Biochemist: The target is a putative metal-dependent phosphohydrolase from Acidobacteriota bacterium.

Target sequence: MPEHILLKRGPLTDEEWAIMKQHPIVGERICSPLKSFRLVLPVIRHHHEKMDGSGYPDGLKGEQIPITVRILQIVDIYDALTTERPYRKALPPEEAFSIMRAEAERGWWDASVLDEFEAMVLGYTLLQPARSGRE

Starting minibinder: SPSESELRKYAEFDRLLGLADALDQAAEAVLPELSPEKRRRFEAALREFRREKEEPARPPKDVEDAKRKTRAMDRVLKTFIDRIEEILQ

Computed backbone of the complex, before any changes:
Amino acid sequence: MPEHILLKRGPLTDEEWAIMKQHPIVGERICSPLKSFRLVLPVIRHHHEKMDGSGYPDGLKGEQIPITVRILQIVDIYDALTTERPYRKALPPEEAFSIMRAEAERGWWDASVLDEFEAMVLGYTLLQPARSGRE
Amino acid sequence: SPSESELRKYAEFDRLLGLADALDQAAEAVLPELSPEKRRRFEAALREFRREKEEPARPPKDVEDAKRKTRAMDRVLKTFIDRIEEILQ
Repeated sequence: MPEHILLKRGPLTDEEWAIMKQHPIVGERICSPLKSFRLVLPVIRHHHEKMDGSGYPDGLKGEQIPITVRILQIVDIYDALTTERPYRKALPPEEAFSIMRAEAERGWWDASVLDEFEAMVLGYTLLQPARSGRE
Repeated sequence: SPSESELRKYAEFDRLLGLADALDQAAEAVLPELSPEKRRRFEAALREFRREKEEPARPPKDVEDAKRKTRAMDRVLKTFIDRIEEILQ
């Protein structure tokens, strides 16, 4: 279930807030349905892009892929792997992340976004990467 | 039980099905805001989208069927998005 990711979590990152703003959220006064749809449509259009540029429709690579798309890709893949269906069993979260990590190593997903998402889902604090000067 | 690779193929099908459902709902919500001409064109595109996704949205019977339905749904999504982007220009 994706509910623990977008709509039912407490504090969200700026990137998660961007996803929240693009969803048609009942009660938000920011956007009409048409304006919300115009914001969401490009996210769905680019959902098949991959970090190594092997995706479609535009073959976007790396940071050309909007951060909201990179987040949605990871959220949706995780939800698909961990939700039970009549034709398959749900995977435990750690097995789902093992698959997604291998795919990120192939160049498909944003590894930093996957790190943040895994930490949030499994309830541990992500150690900061070795980036000098960042807080 | 399916291998890890086979589960991933089923999961891809589930992912595209979820996107198609979300897009369907979002598109329906837009209709009242459109001019009568654009609404008519948009409604026609939405009916075709719903018709085209009927078969690929059904549960796959095996992993090869899941892969086929995934490719079919991918085409259905692209076609619909192209149509409604043109209408909304």

Structural biologist: Every structure and effect here is predicted, with no binding measurements involved.

Biochemist: What happens to the binder with D14Q and A27Q, both in helix 1?

Structural biologist: Computed binding goes down sharply. In the parent sequence, D14 forms salt bridges with target R85 and R88 and a hydrogen bond to Y87, while A27 touches target F37. Glutamine cannot supply that negative charge, but the mutant has no reliable placement, so its contacts are unknown.

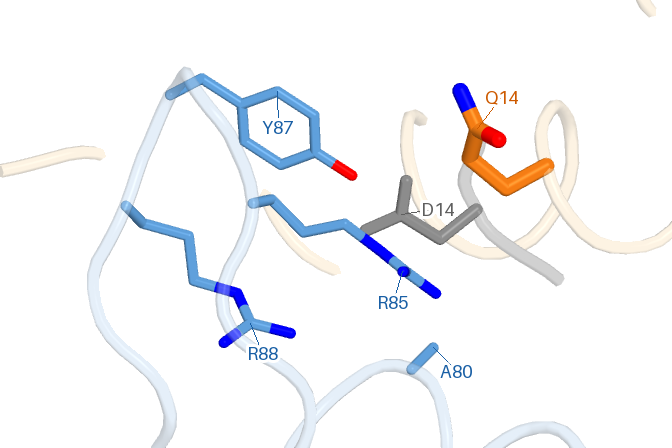
D14Q near target R85, Y87 and R88, with the old side chain gray, the new one orange and target residues blue. In every panel, a dashed line is a polar contact in that particular model; the discussion ignores those that don't recur across predictions.

Biochemist: And L23W with D74E?

Structural biologist: Predicted binding is far weaker. L23 in helix 1 lies against target F37 and I44, and D74 in helix 3 hydrogen-bonds to target H48 and Y56. Larger side chains may not fit, though the modelled complex is too uncertain to tell.

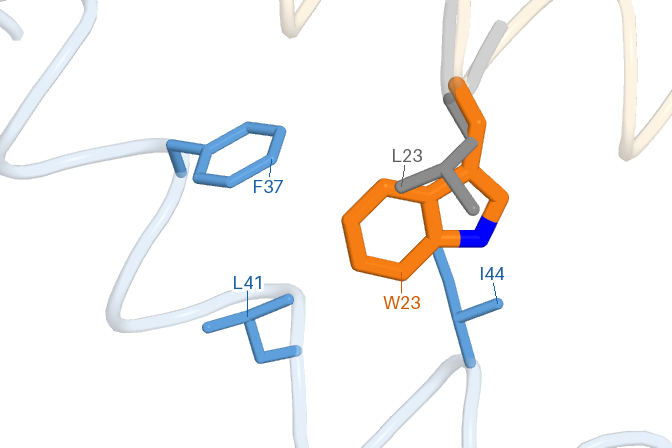
L23W beside target F37, L41 and I44.

Biochemist: What about L7R and E33M in helix 1?

Structural biologist: They are predicted to impair binding. L7 rests against target R88 and L91, so arginine might bring like charges together. E33 hydrogen-bonds to the backbone of target L34, which methionine's side chain cannot reproduce. Without a trustworthy model, both explanations remain guesses.

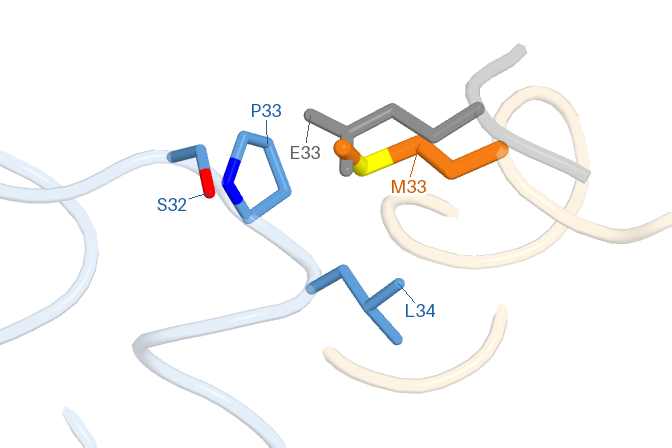
E33M near target S32, P33 and L34.

Biochemist: How do K53R in helix 2 and I81L in helix 3 fare?

Structural biologist: This mutant is superior by the score and becomes the parent sequence. Neither residue at 53 makes lasting contact with the target, and L81 meets target L41, I44 and R45 just as isoleucine does. The contacts don't explain the gain.

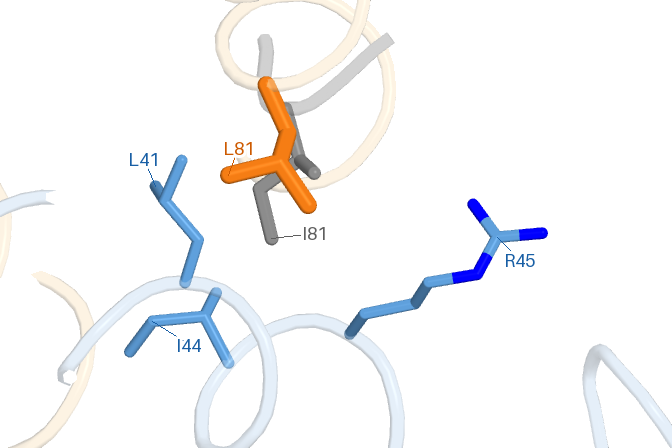
I81L with target L41, I44 and R45.

Biochemist: What do A29L and E33Q do in helix 1?

Structural biologist: Computed binding goes down. L29 sits against target P33, which alanine only grazes, and Q33 keeps the hydrogen bond to the backbone of target L34. Binder L88 loses contact with L34, but the cause of the decline is unclear.

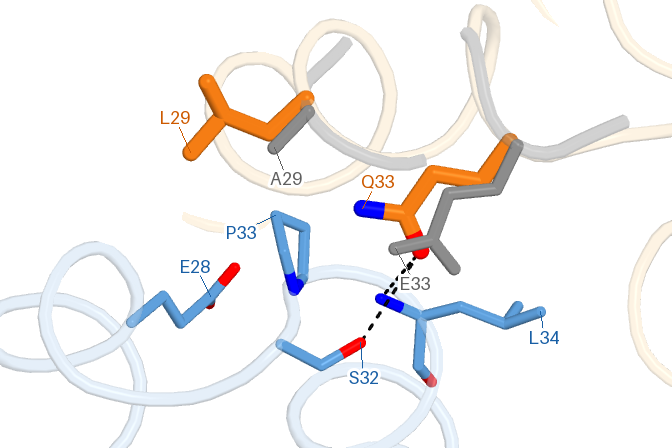
E33Q and A29L near target S32, P33 and L34.

Biochemist: Next, R15M in helix 1 with P59Y in a loop?

Structural biologist: This is expected to be a weaker binder. M15 touches target H47, D76 and I77 but lacks arginine's hydrogen bond to H47. Y59 keeps proline's contact with target Y87 and adds P86. Losing proline's rigidity could matter, though neither edit is isolated.

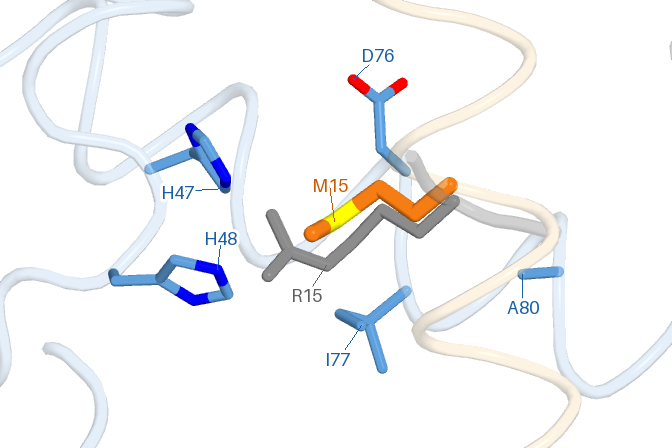
R15M among target H47, D76 and I77.

Biochemist: How about A27S with K78Y?

Structural biologist: The pair is predicted to improve binding, and both edits carry forward. In helix 3, K78 has no persistent partner, whereas Y78 hydrogen-bonds to the backbone of target R45 and nestles among R45, H47, H48, Y56 and P57. A broad ring with a hydroxyl plausibly suits this partly aromatic, partly polar patch. Meanwhile, S27 only brushes target F37, and binder R15 loses its hydrogen bond to target H47.

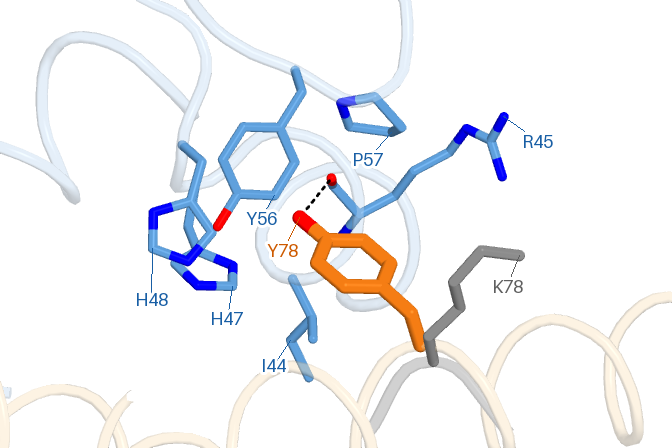
K78Y among target R45, H47, H48, Y56 and P57.

Biochemist: And E4R with L7H, early in helix 1?

Structural biologist: Predicted binding is about the same, so the parent sequence stays. R4 removes a like-charge pairing with target E95, hydrogen-bonds to S98 and still touches I99. H7 keeps target L91 but loses R88. The effects may offset each other.

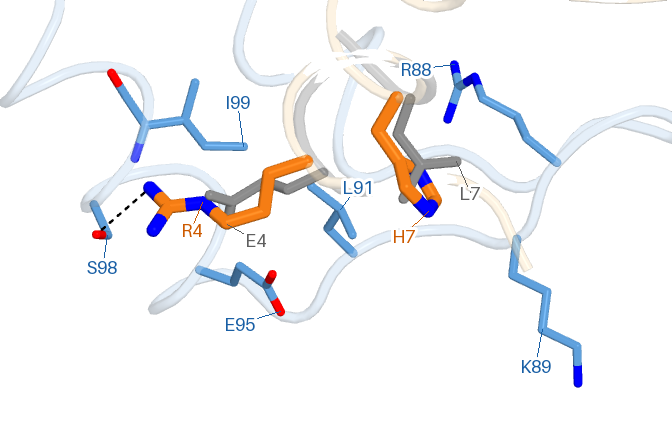
L7H and E4R near target R88, L91, E95, S98 and I99.

Biochemist: What comes of A11G and Y78H?

Structural biologist: The mutant is far inferior by the score. In helix 1, A11's methyl group fits against target A80 and L81; glycine scarcely reaches A80 and tends to destabilize helices. H78 merely skims target R45 and P57, without tyrosine's hydrogen bond. Binder F13 and D14 also lose close contact with target Y87, suggesting a wider loosening.

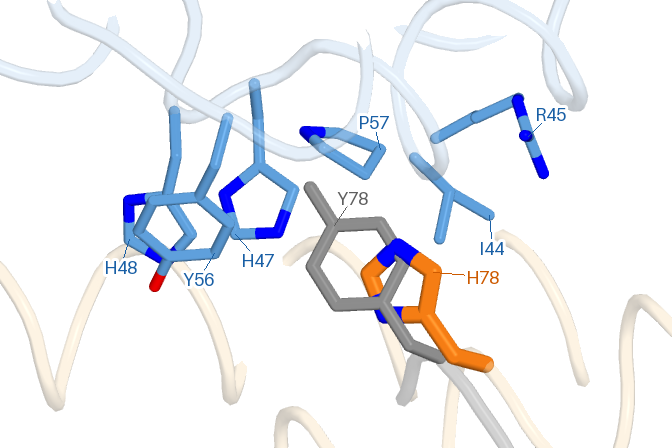
Y78H near target R45, H48, Y56 and P57.

Biochemist: What about L23V, with L77M in helix 3?

Structural biologist: Computed binding holds roughly level, and neither edit is kept. The shorter V23 retains target I44 but loses F37, while M77, like leucine, hardly reaches I44. Elsewhere, binder R15 regains its hydrogen bond to target H47, and binder E85 loses a salt bridge to target R45.

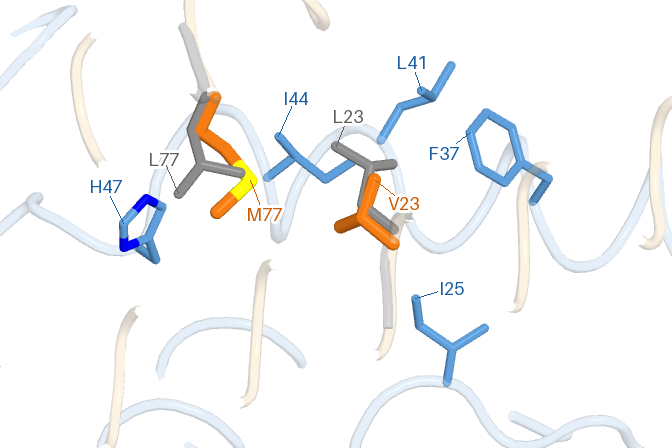
L23V and L77M near target F37, I44 and H47.

Biochemist: And D14I with L19W in helix 1?

Structural biologist: This is expected to be a much weaker binder. I14 still touches target Y87 but gives up the hydrogen bond and the salt bridges to R85 and R88. W19 adds target V43 and L72 to leucine's partners, I44 and H47. That extra contact may fail to repay the lost charge, or the bulk may itself hurt.

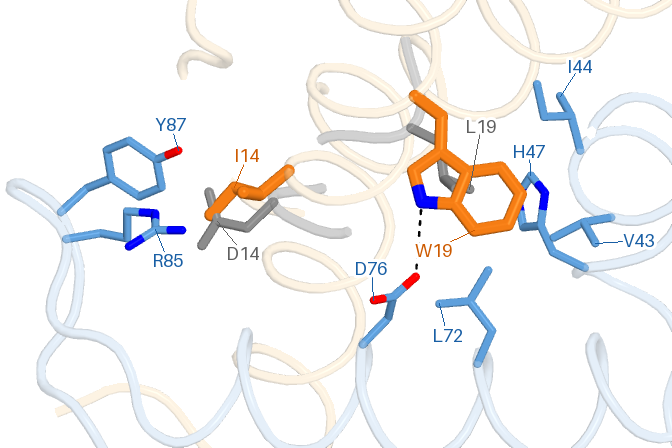
L19W and D14I with target V43, I44, H47, R85 and Y87.

Biochemist: How do R15F and E33I compare?

Structural biologist: Predicted binding is essentially unchanged, so the parent sequence stands. F15 keeps target D76 and I77 and adds H47. I33 still touches target L34 but loses P33 and the backbone hydrogen bond. In this combination, neither original charge appears essential.

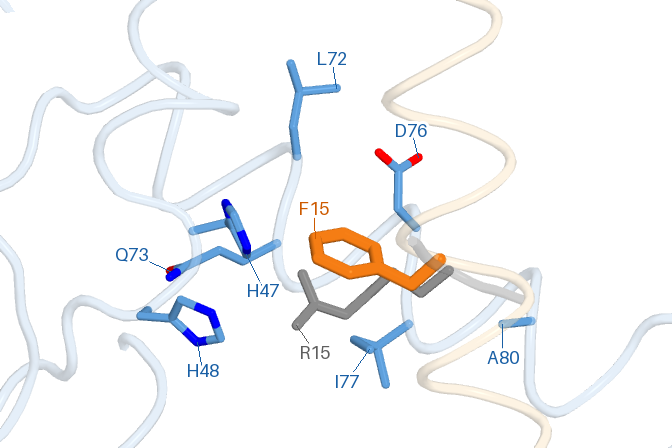
R15F among target H47, D76 and I77.

Biochemist: What about the neighbors F13W and D14Y?

Structural biologist: They are predicted to impair binding severely. W13 loses phenylalanine's contact with target Y87. Y14 touches and hydrogen-bonds to target R85, but has no salt bridges and no hold on Y87. A neutral ring seems a poor substitute for aspartate beside arginines, although W13 may share the blame.

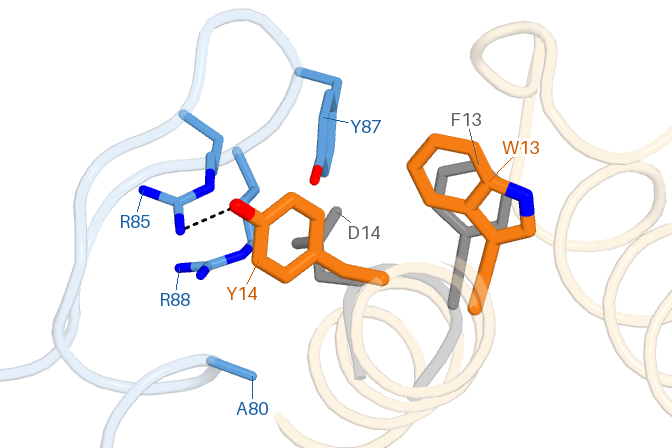
D14Y and F13W near target R85, Y87 and R88.

Biochemist: And V30Q in helix 1, with P60M in a loop?

Structural biologist: The mutant is inferior by the score. V30 lies against target L34 and F37, whereas Q30 keeps only F37, perhaps because an amide suits this oily patch less well. M60 touches target Y87 as proline does. Binder A11 and F13 also lose contact with target A80 and Y87, respectively.

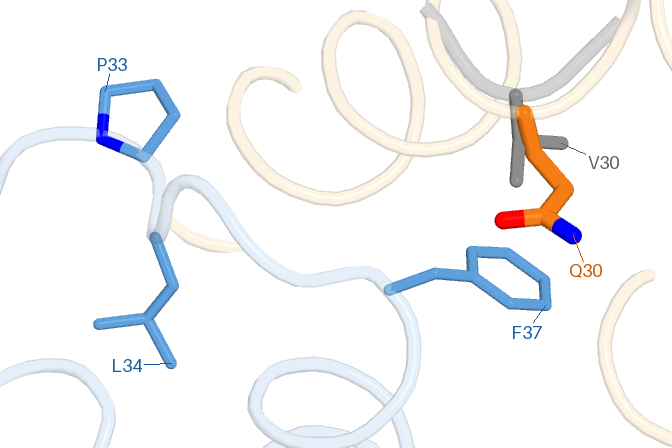
V30Q near target P33, L34 and F37.

Biochemist: What happens with V30Y and Y78K?

Structural biologist: Computed binding stays about level, and the parent sequence is retained. Y30 keeps target L34 and F37 and adds a hydrogen bond to R38, while K78 forfeits all of tyrosine's steady contacts. A gain at 30 may balance a loss at 78, or Y78 may matter less than its contacts suggest.

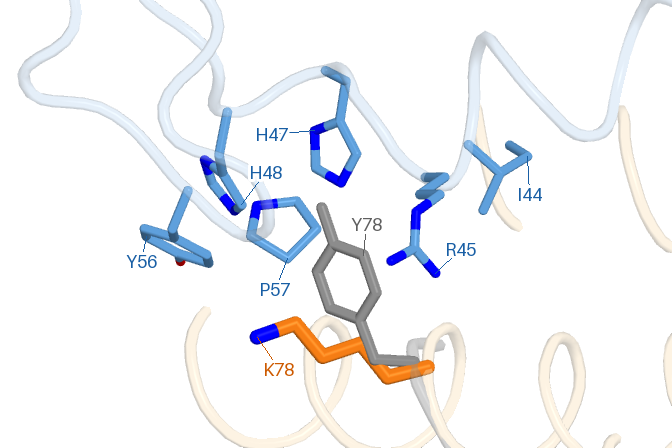
Y78K near target R45, H48, Y56 and P57.

Biochemist: And E33Y with L77M?

Structural biologist: Predicted binding is stronger, and both edits are kept. Y33 lies against target P33 and L34, nonpolar partners that suit a ring, though glutamate's hydrogen bond is gone. M77 now settles against target I44. Binder R15 and D74 gain hydrogen bonds to target H47, while binder L23 loses target F37, and D74 and Y78 lose close contact with target Y56. L77M brings no net gain alongside L23V, which hints at a role for Y33 without isolating it.

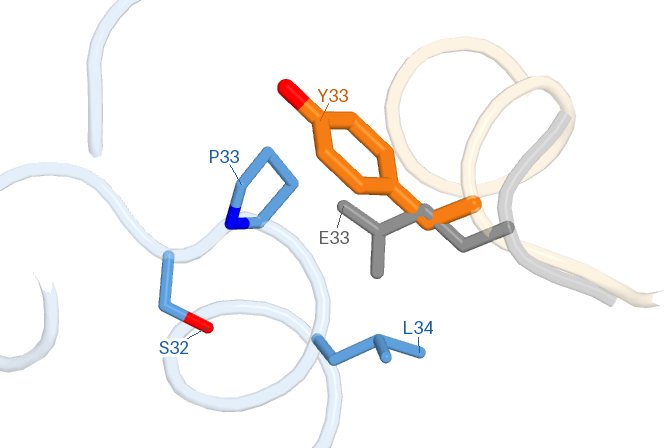
E33Y beside target S32, P33 and L34.

Biochemist: Which design is best overall?

Structural biologist: That last mutant, carrying A27S, E33Y, K53R, L77M, K78Y and I81L. It is expected to be a much stronger binder than the starting design, and its interface is confidently modelled.

Final sequence: SPSESELRKYAEFDRLLGLADALDQASEAVLPYLSPEKRRRFEAALREFRREREEPARPPKDVEDAKRKTRAMDRVMYTFLDRIEEILQ

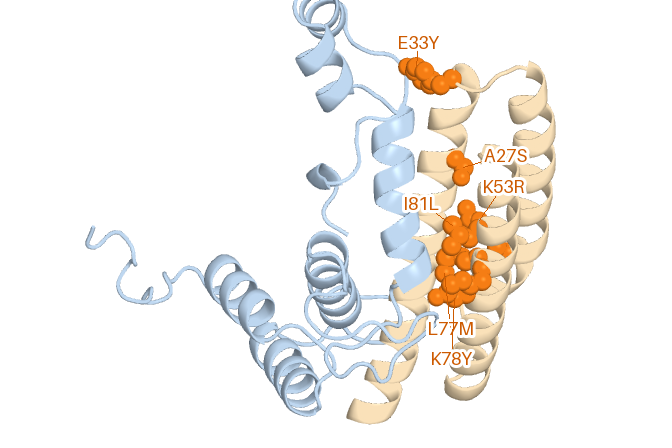
The final complex, with the target pale blue, the binder pale orange and side chains that differ from the start as orange spheres.

Biochemist: So what does this target want from a binder?

Structural biologist: The predictions favor aspartate at binder position 14, facing target R85, Y87 and R88; every mutant replacing it has much weaker computed binding. Nearby, they favor keeping A11 against target A80 and L81, and F13 and the loop prolines 59 and 60 against target Y87.

The target's hydrophobic stretch of P33, L34, F37, L41 and I44 appears to suit nonpolar side chains at binder 19, 23, 30, 77 and 81, with tyrosine at 33 and room for it at 30. Around target H47, H48 and Y56, the preferred design offers hydrogen bonds from D74 and R15, plus Y78's ring, although R15 and Y78 are replaceable in some combinations.

The predictions argue against glycine at 11, glutamine at 30 and tryptophan at 13, 19 or 23. All these edits come in pairs, so each preference for a single position is an inference.